The target is a bacterial nuclear transport factor 2 family protein.

Target sequence: MNDNEMSNLITSYIEAYNDFDVEGMLRLLHEKVVFRNISNGVVDTETKGIEEFRMLAEQSAKLFAQRRQTIKEMTIDGDRAEIEIDYVGTPAIDLPNGLKAGETIRLGGKSIFYVKNGKIIVLEDHS

Starting minibinder sequence: KSIDEKAIAMKEKTYEELKEEVGKNFKNKKILFKLLSEILRLLYLIMLQNRSAKDPEVKKELKEVREKAMALKDKVSERIKEIEAAE

This is the structural model for those sequences.
């Protein structure tokens, strides 16, 4: 993939995420996609394959009334891309972690995308 | 109990309930898919609490329940693959 194709793929993924379009996200993923959430070097959550990703994406989407990732910077190197993101989210329900429905949370983070055959095959969210 | 400790206790209870249901339904692919989805929800909620938590002891407790929930997720995922391979 050239850099423009990589940028379009990643941007389309983020747009689908922001639109709560789980099927739009899935269309950009390889069947064997691996997702990892990594906090301070520790894998908190991992999904293996598109069906587990679907389950997580559907569950997480239900928890928020509003969510938005904004790309602040993107670096592309071959089949690997890294984005710096700002996250804004508003829970739809009271979350067991003490966050209240309607309370806006703001977080910074980094996402790393690995691409194979025009599809995202590894996605890592780092915070 | 603090808000964080109550939330951890609820996640531990949810884990134990999911573990029990996995054992009861270990041959039922349809139910295991449902339980897998609920385990992933639990892992997501653990991640959210961990991101907002400041107390190192809370983070340590969250790590413990996360490790159990991840192991259960992998067990269910492997079991579903075994059932599908036998079909």
């Amino acid at each position: 993939m050239n850099d423009n194709e990589m940028s379009n793929l990643i941007t389309s993924y983020i747009e689908a995420y922001n639109d709560f379009d789980v099927e739009g996200m899935l269309r950009l993923l390889h069947e064997k996609v691996v997702f990892r959430n990594i906090s301070n070097g520790v894998v908190d959550t991992e999904t293996k394959g598109i069906e587990e990703f679907r389950m997580l994406a559907e569950q997480s989407a239900k928890l928020f009334a509003q969510r938005r990732q904004t790309i602040k910077e993107m670096t592309i190197d071959g089949d690997r891309a890294e984005i710096e993101i700002d996250y804004v989210g508003t829970p739809a329900i009271d979350l067991p972690n003490g966050l209240k429905a309607g309370e806006t949370i703001r977080l910074g983070g980094k996402s790393i995308f690995y691409v194979k055959n025009g599809k995202i095959i590894v996605l890592e969210d780092h915070s | 109990k603090s808000i964080d400790e109550k939330a951890i206790a609820m996640k531990e209870k949810t884990y134990e309930e999911l573990k029990e249901e996995v054992g009861k339904n270990f041959k039922n692919k349809k139910i295991l898919f449902k339980l897998l989805s609920e385990i992933l929800r639990l892992l997501y909620l653990i991640m959210l609490q961990n991101r907002s938590a400041k107390d190192p002891e809370v983070k340590k407790e969250l790590k413990e329940v996360r490790e159990k929930a991840m192991a259960l997720k992998d067990k269910v995922s492997e079991r579903i693959k075994e059932i599908e391979a036998a079909e």

Every structure and binding verdict here comes from a computed prediction of the interface, not from measurement.

Q: Which way does predicted binding move with the binder mutations E38R and R51N?

A: Sharply downward, so the starting design remains the reference, our best so far. On the binder's second helix, R51 hydrogen bonds to N37 and S127 in the target's strands, while the shorter asparagine only grazes target S39. R38 gives up a faint contact with target Q59, and binder L45 loses target P96. Lost reach at position 51 is a plausible cause, though the mutations are not tested separately.

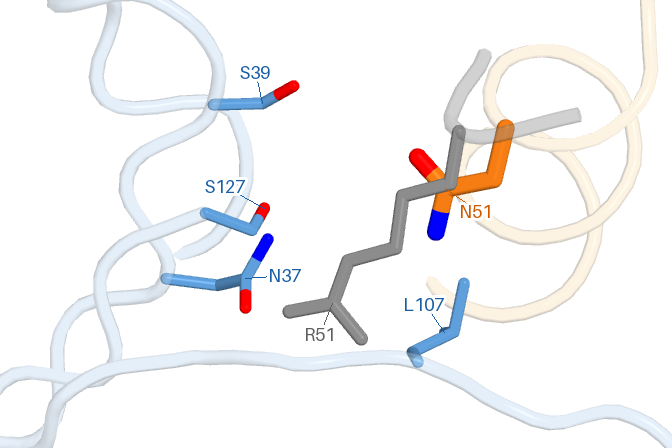
R51N beside target N37, S39, L107 and S127, with the old side chain gray, the new one orange and target residues blue. Here and below, any dashes link polar atoms that lie close in one sampled model; the text goes by what most predictions agree on, which may be fewer bonds.

Q: Should a variant with F33M, L40M, R41Q and L43Q be expected to bind worse than the reference?

A: Yes, far worse. Along the second helix, M40 extends to target T47 and L56, and Q43 hydrogen bonds to the backbone of target E46. However, M33 hardly reaches target M55, where phenylalanine packed, and Q41 keeps a backbone hydrogen bond to target Q59 without arginine's packing. Binder S37 and Y44 also lose packing against target M55 and F64. The new contacts seem not to compensate for a looser fit along the target's helix.

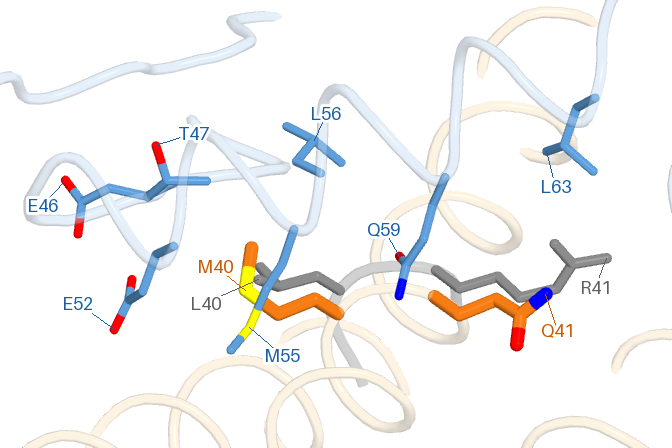
L40M and R41Q with target T47, E52, M55, L56 and Q59.

Q: Which is predicted to bind more tightly, the reference or a variant with K11L and L48N?

A: They look equivalent, and the reference stays. K11, on the first helix, only brushes target P96 and N97, so leucine has little to lose. N48 gives up leucine's packing on target F64, while neighboring binder Q49 gains a hydrogen bond to the backbone of target N97. This target loop apparently can accommodate a polar neighbor.

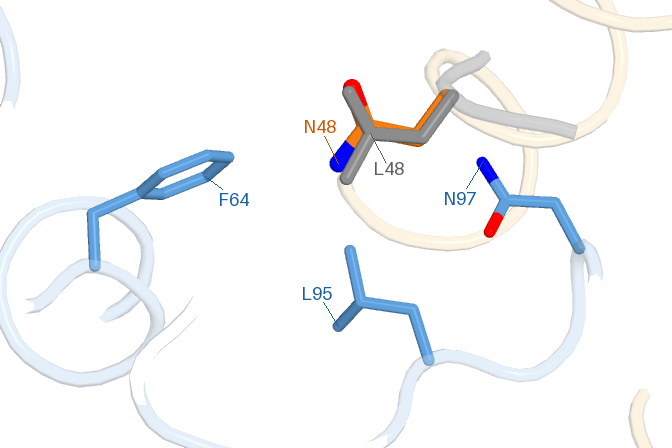
L48N near target F64, L95 and N97.

Q: Are S37N and L48S bad news for predicted binding?

A: Yes, very bad news. Like serine, asparagine at binder position 37 packs against target M55 and hydrogen bonds to target Q59. S48 loses target F64 and only skims target L95 and P96. Since the previous variant lost F64 at little cost, the contacts do not explain this large drop.

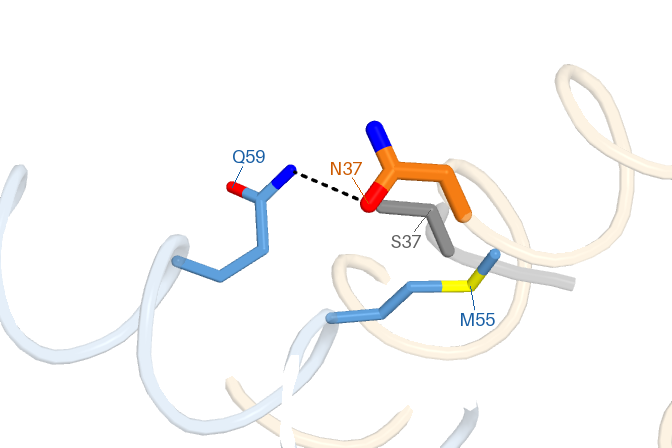
S37N next to target M55 and Q59.

Q: Where do F33K and R66K take predicted binding?

A: Upward, and both are carried into a new reference. K33 packs on target M55 as phenylalanine did, presumably using lysine's hydrocarbon stem. On the third helix, K66 keeps arginine's hydrogen bond to the backbone of target V43 and its packing on target D44. Binder L40 adds contact with target T47. A positive charge at 33 may suit the nearby target glutamates, but the contacts change little and neither mutation can claim the gain alone.

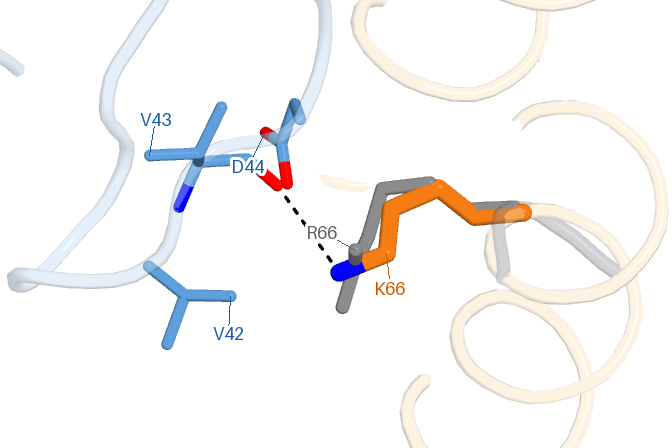
R66K beside target V42, V43 and D44.

Q: Is a variant with L36K, Y44W, R51M and M70V predicted to bind worse than the reference?

A: Yes, much worse, and it has no reliable modelled placement. In the reference, binder L36 packs against target E52 and M55, Y44 against target L56, S60, L63 and F64, and R51 against target L107. M70 is marginal. A charge at 36 or a bulkier ring at 44 could disrupt that packing, but the new contacts are unknown.

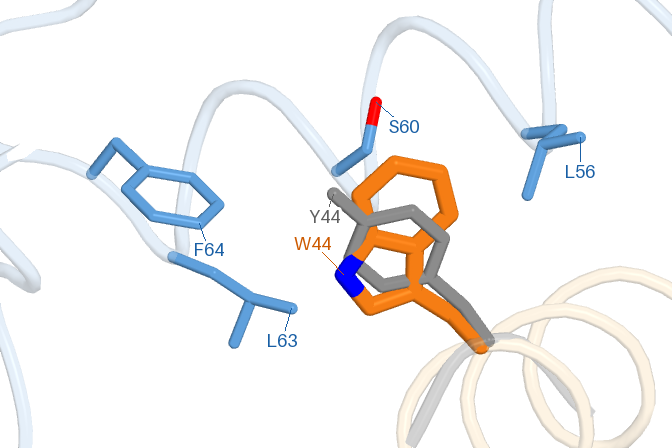
Y44W overlaid on the earlier design's pose, with target L56, S60, L63 and F64.

Q: Compare the reference with a variant carrying D4T, K33W, E38Y and K73N: which should bind more tightly?

A: The reference, by a wide predicted margin. The variant's position on the target is uncertain. Binder D4 and E38 had little or no contact, while K33 rested on target M55. K73, on the third helix, formed a salt bridge with target E52 and a hydrogen bond to the backbone of target E46. Short, neutral asparagine is unlikely to do both jobs, making it one suspect.

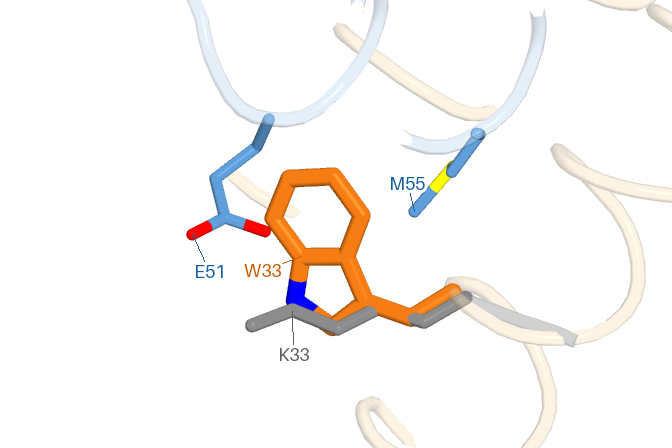
K33W overlaid on the earlier design's pose, near target E51 and M55.

Q: Do Q49R and R51K spell trouble for predicted binding?

A: Yes, binding is predicted to weaken. R49 keeps glutamine's packing on target N97 and adds a hydrogen bond to its backbone. K51 trades arginine's packing on target L107 for a hydrogen bond to target S127. Further along the helix, binder L36 loses target E52 and L40 loses target T47. The added hydrogen bonds may be worth less than the lost packing.

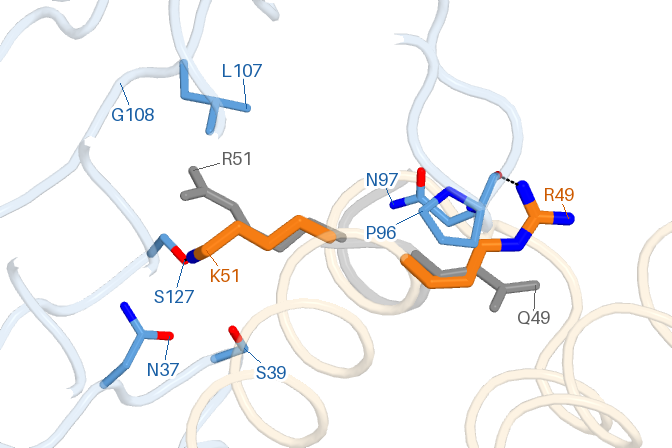
R51K and Q49R among target P96, N97, L107 and S127.

Q: In which direction do K11W, L40A, R41V and S77N shift predicted binding?

A: Steeply downward, with no dependable model of the complex. Binder K11 was peripheral, but L40 packed against target T47, E52 and M55, and alanine would probably leave a gap there. R41 and S77 supplied hydrogen bonds to target Q59 and E52, respectively. Valine's side chain cannot form such a bond, though the blame cannot be apportioned.

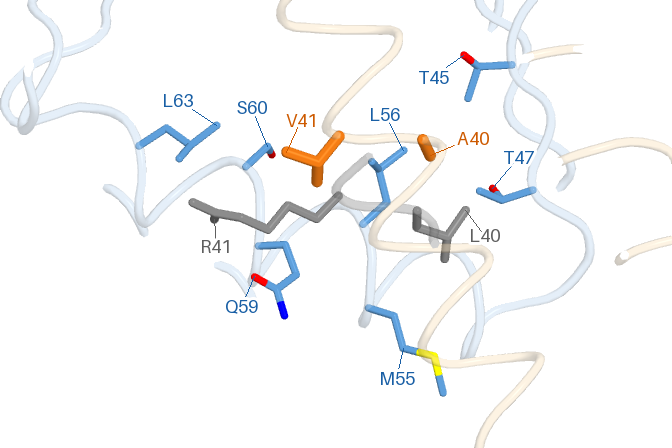
L40A and R41V with target T47, M55, L56 and Q59.

Q: Should we expect weaker binding from M47V, L48V, M70I and K73S?

A: Yes, far weaker, and the variant cannot be placed with confidence. In the reference, binder M47 lies against target N37 and D44, L48 touches target L95, and M70 grazes target V43 and D44. The branched replacements have less reach, and valine is a poorer helix former. Serine at 73 also removes the charge that paired with target E52. Any of these could contribute.

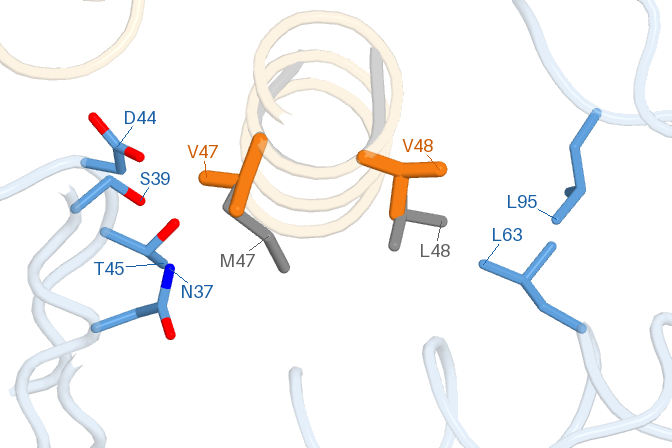
M47V and L48V overlaid on the earlier design's pose, near target N37, D44 and L95.

Q: Which is the tighter predicted binder, the reference or a variant with E16A and K34E?

A: Neither stands out, so the reference is retained. Binder positions 16 and 34, on the first and second helices, make no consistent contact with the target before or after. That probably explains why even a charge reversal is tolerated.

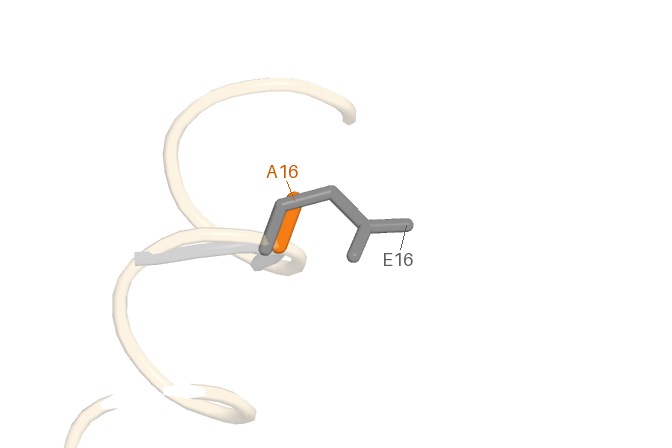
E16A, with no target residue close enough to be drawn.

Q: Is the combination of L36I, Y44L, K73H and S77N bad news for predicted binding?

A: Yes, the drop is large. I36 keeps target E52 but loses M55. L44 touches target Q59, S60 and L63, giving up the tyrosine's contacts with L56 and F64. H73 and N77 both hydrogen bond to target E52, but lysine's salt bridge and its bond to the target E46 backbone disappear. Binder K66 loses its backbone partner too, suggesting a weaker hold on both the target's helix and its strand.

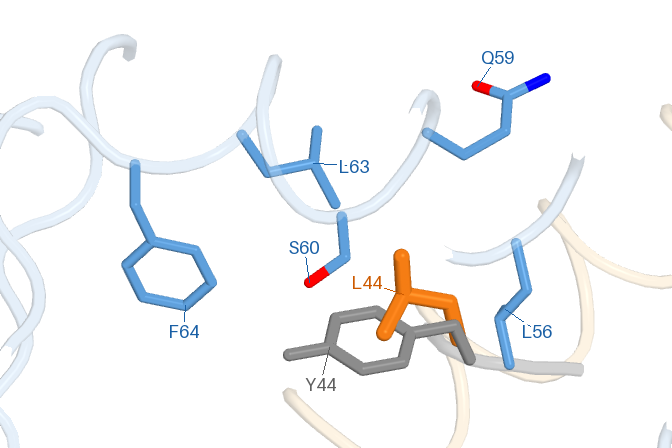
Y44L with target L56, Q59, S60, L63 and F64.

Q: How does predicted binding move with D4P, L43R, L48K and R51K?

A: Far downward, and no trustworthy arrangement emerges. Binder L43 sat lightly against target D44 and T45, while L48 and R51 packed on target L95 and L107. Lysine at 48 would put a charge beside a hydrophobic patch, and proline at the noncontacting position 4 could disturb the first helix. Both explanations are conjecture.

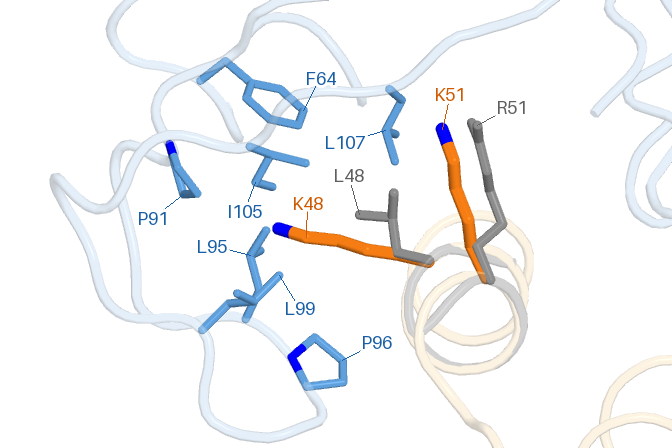
R51K and L48K overlaid on the earlier design's pose, near target F64, L95, P96 and L107.

Q: Would I3F, K33R, K73R and S77N be expected to bind worse than the reference?

A: Yes, much worse, with the binder's placement left in doubt. Binder I3 only brushed target G98, K33 packed on target M55, and K73 and S77 both engaged target E52. The arginines preserve charge and asparagine can still hydrogen bond, so side-chain size may matter, but the old contacts offer no clear explanation.

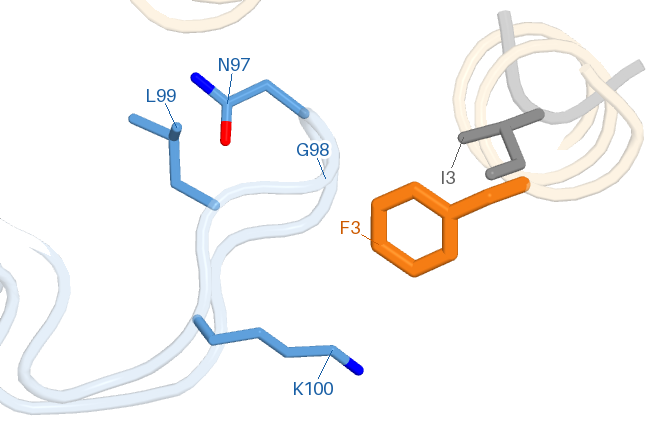
I3F near target N97, G98, L99 and K100.

Q: Between the reference and a variant with E38L, L40M, Y44V and L45R, which should bind more tightly?

A: The reference is predicted to be far tighter. L38 drops a faint contact with target Q59, and M40 adds target L56. V44 no longer reaches target F64, and R45 loses leucine's packing on target L63 and P96. Binder K33 and S37 also come off target M55. Thinner hydrophobic coverage is a reasonable explanation.

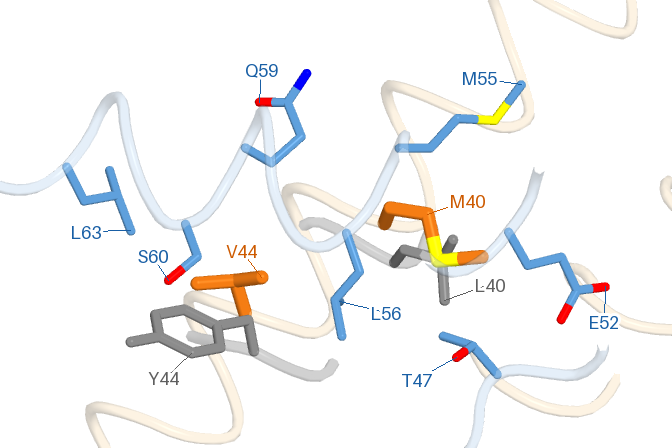
L40M and Y44V with target T47, M55, L56, S60 and L63.

Q: Are L40M and Q49R unwelcome news for predicted binding?

A: Yes, it falls a long way. M40 keeps target M55 and gains L56, but loses T47 and E52. R49 shifts from glutamine's partner, target N97, to target P96. Binder K33 and L36 lose packing, and S37 loses its hydrogen bond to target Q59. Every variant with M40 has fared poorly, hinting that branched leucine fits better, although L40M never appears alone.

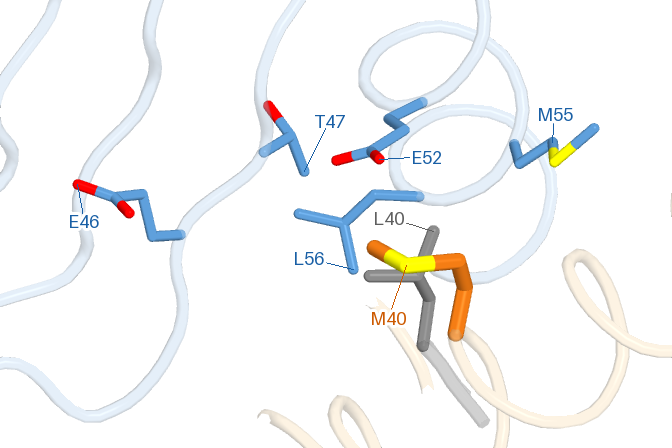
L40M beside target T47, E52, M55 and L56.

Q: Which way does predicted binding go with E12R, R41G, V65L and S77R?

A: Upward, and all four enter the new reference. On the third helix, R77 replaces serine's hydrogen bond to target E52 with a salt bridge and packs against target E52 and K48, despite K48's like charge. Binder K73 gives up its own bridge to E52, and K33 moves from target M55 to E51. G41 barely contacts target Q59, so arginine's bond there seems dispensable in this setting. Positions 12 and 65 remain out of contact. R77 is an appealing explanation, but it is not tested alone.

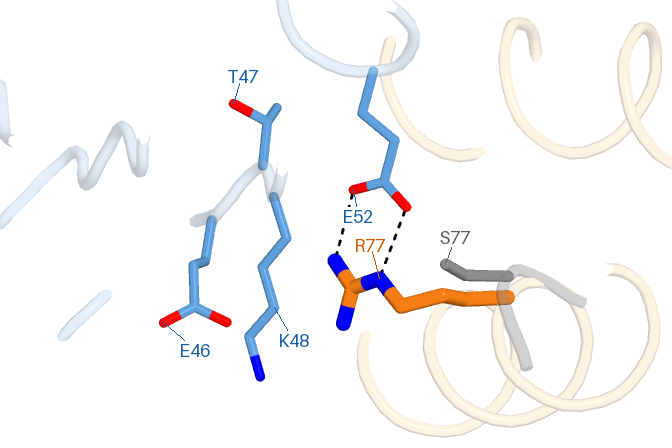
S77R with target E46, T47, K48 and E52.

This variant is the best overall, with a confidently modelled interface and far stronger predicted binding than the start. It carries E12R, F33K, R41G, V65L, R66K and S77R.

Final sequence: KSIDEKAIAMKRKTYEELKEEVGKNFKNKKILKKLLSEILGLLYLIMLQNRSAKDPEVKKELKELKEKAMALKDKVRERIKEIEAAE

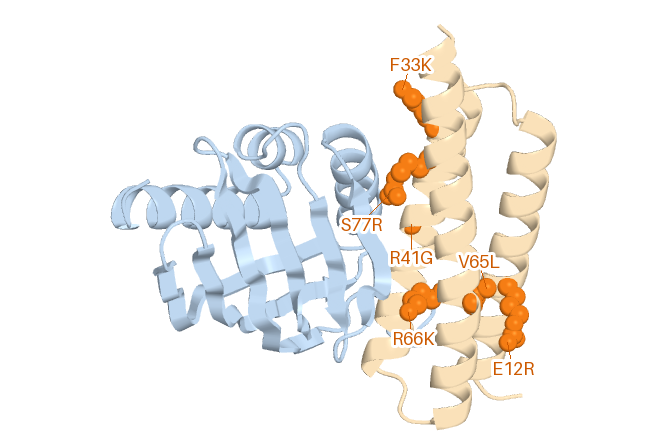
The final complex, with the target pale blue, the binder pale orange and side chains that differ from the start as orange spheres.

The predictions favor a binder whose second helix packs closely against the target's helix. That means leucines at binder positions 36 and 40 against target M55, a serine at 37 hydrogen bonding to target Q59, and a tyrosine at 44 covering target L56, S60, L63 and F64. Binder L45 and Q49 meet the target loop at P96 and N97, while the long side chains of M47 and R51 reach target D44 and L107.

Around this core, the predictions favor long, positively charged side chains. Binder K33 and R77 pair with target E51 and E52, while K66 and K73 hydrogen bond to the strand backbone at target V43 and E46. Binder positions 11, 16, 34 and 41 appear more forgiving, and 48 tolerates asparagine.

The changes to avoid are replacements of binder L36, L40, Y44, R51 or K73, since every variant altering one of them is predicted to bind worse, even when the swap is conservative. Those mutations always came with others, so the evidence against each is circumstantial. The predictions also give little reason to trade established packing for an extra hydrogen bond.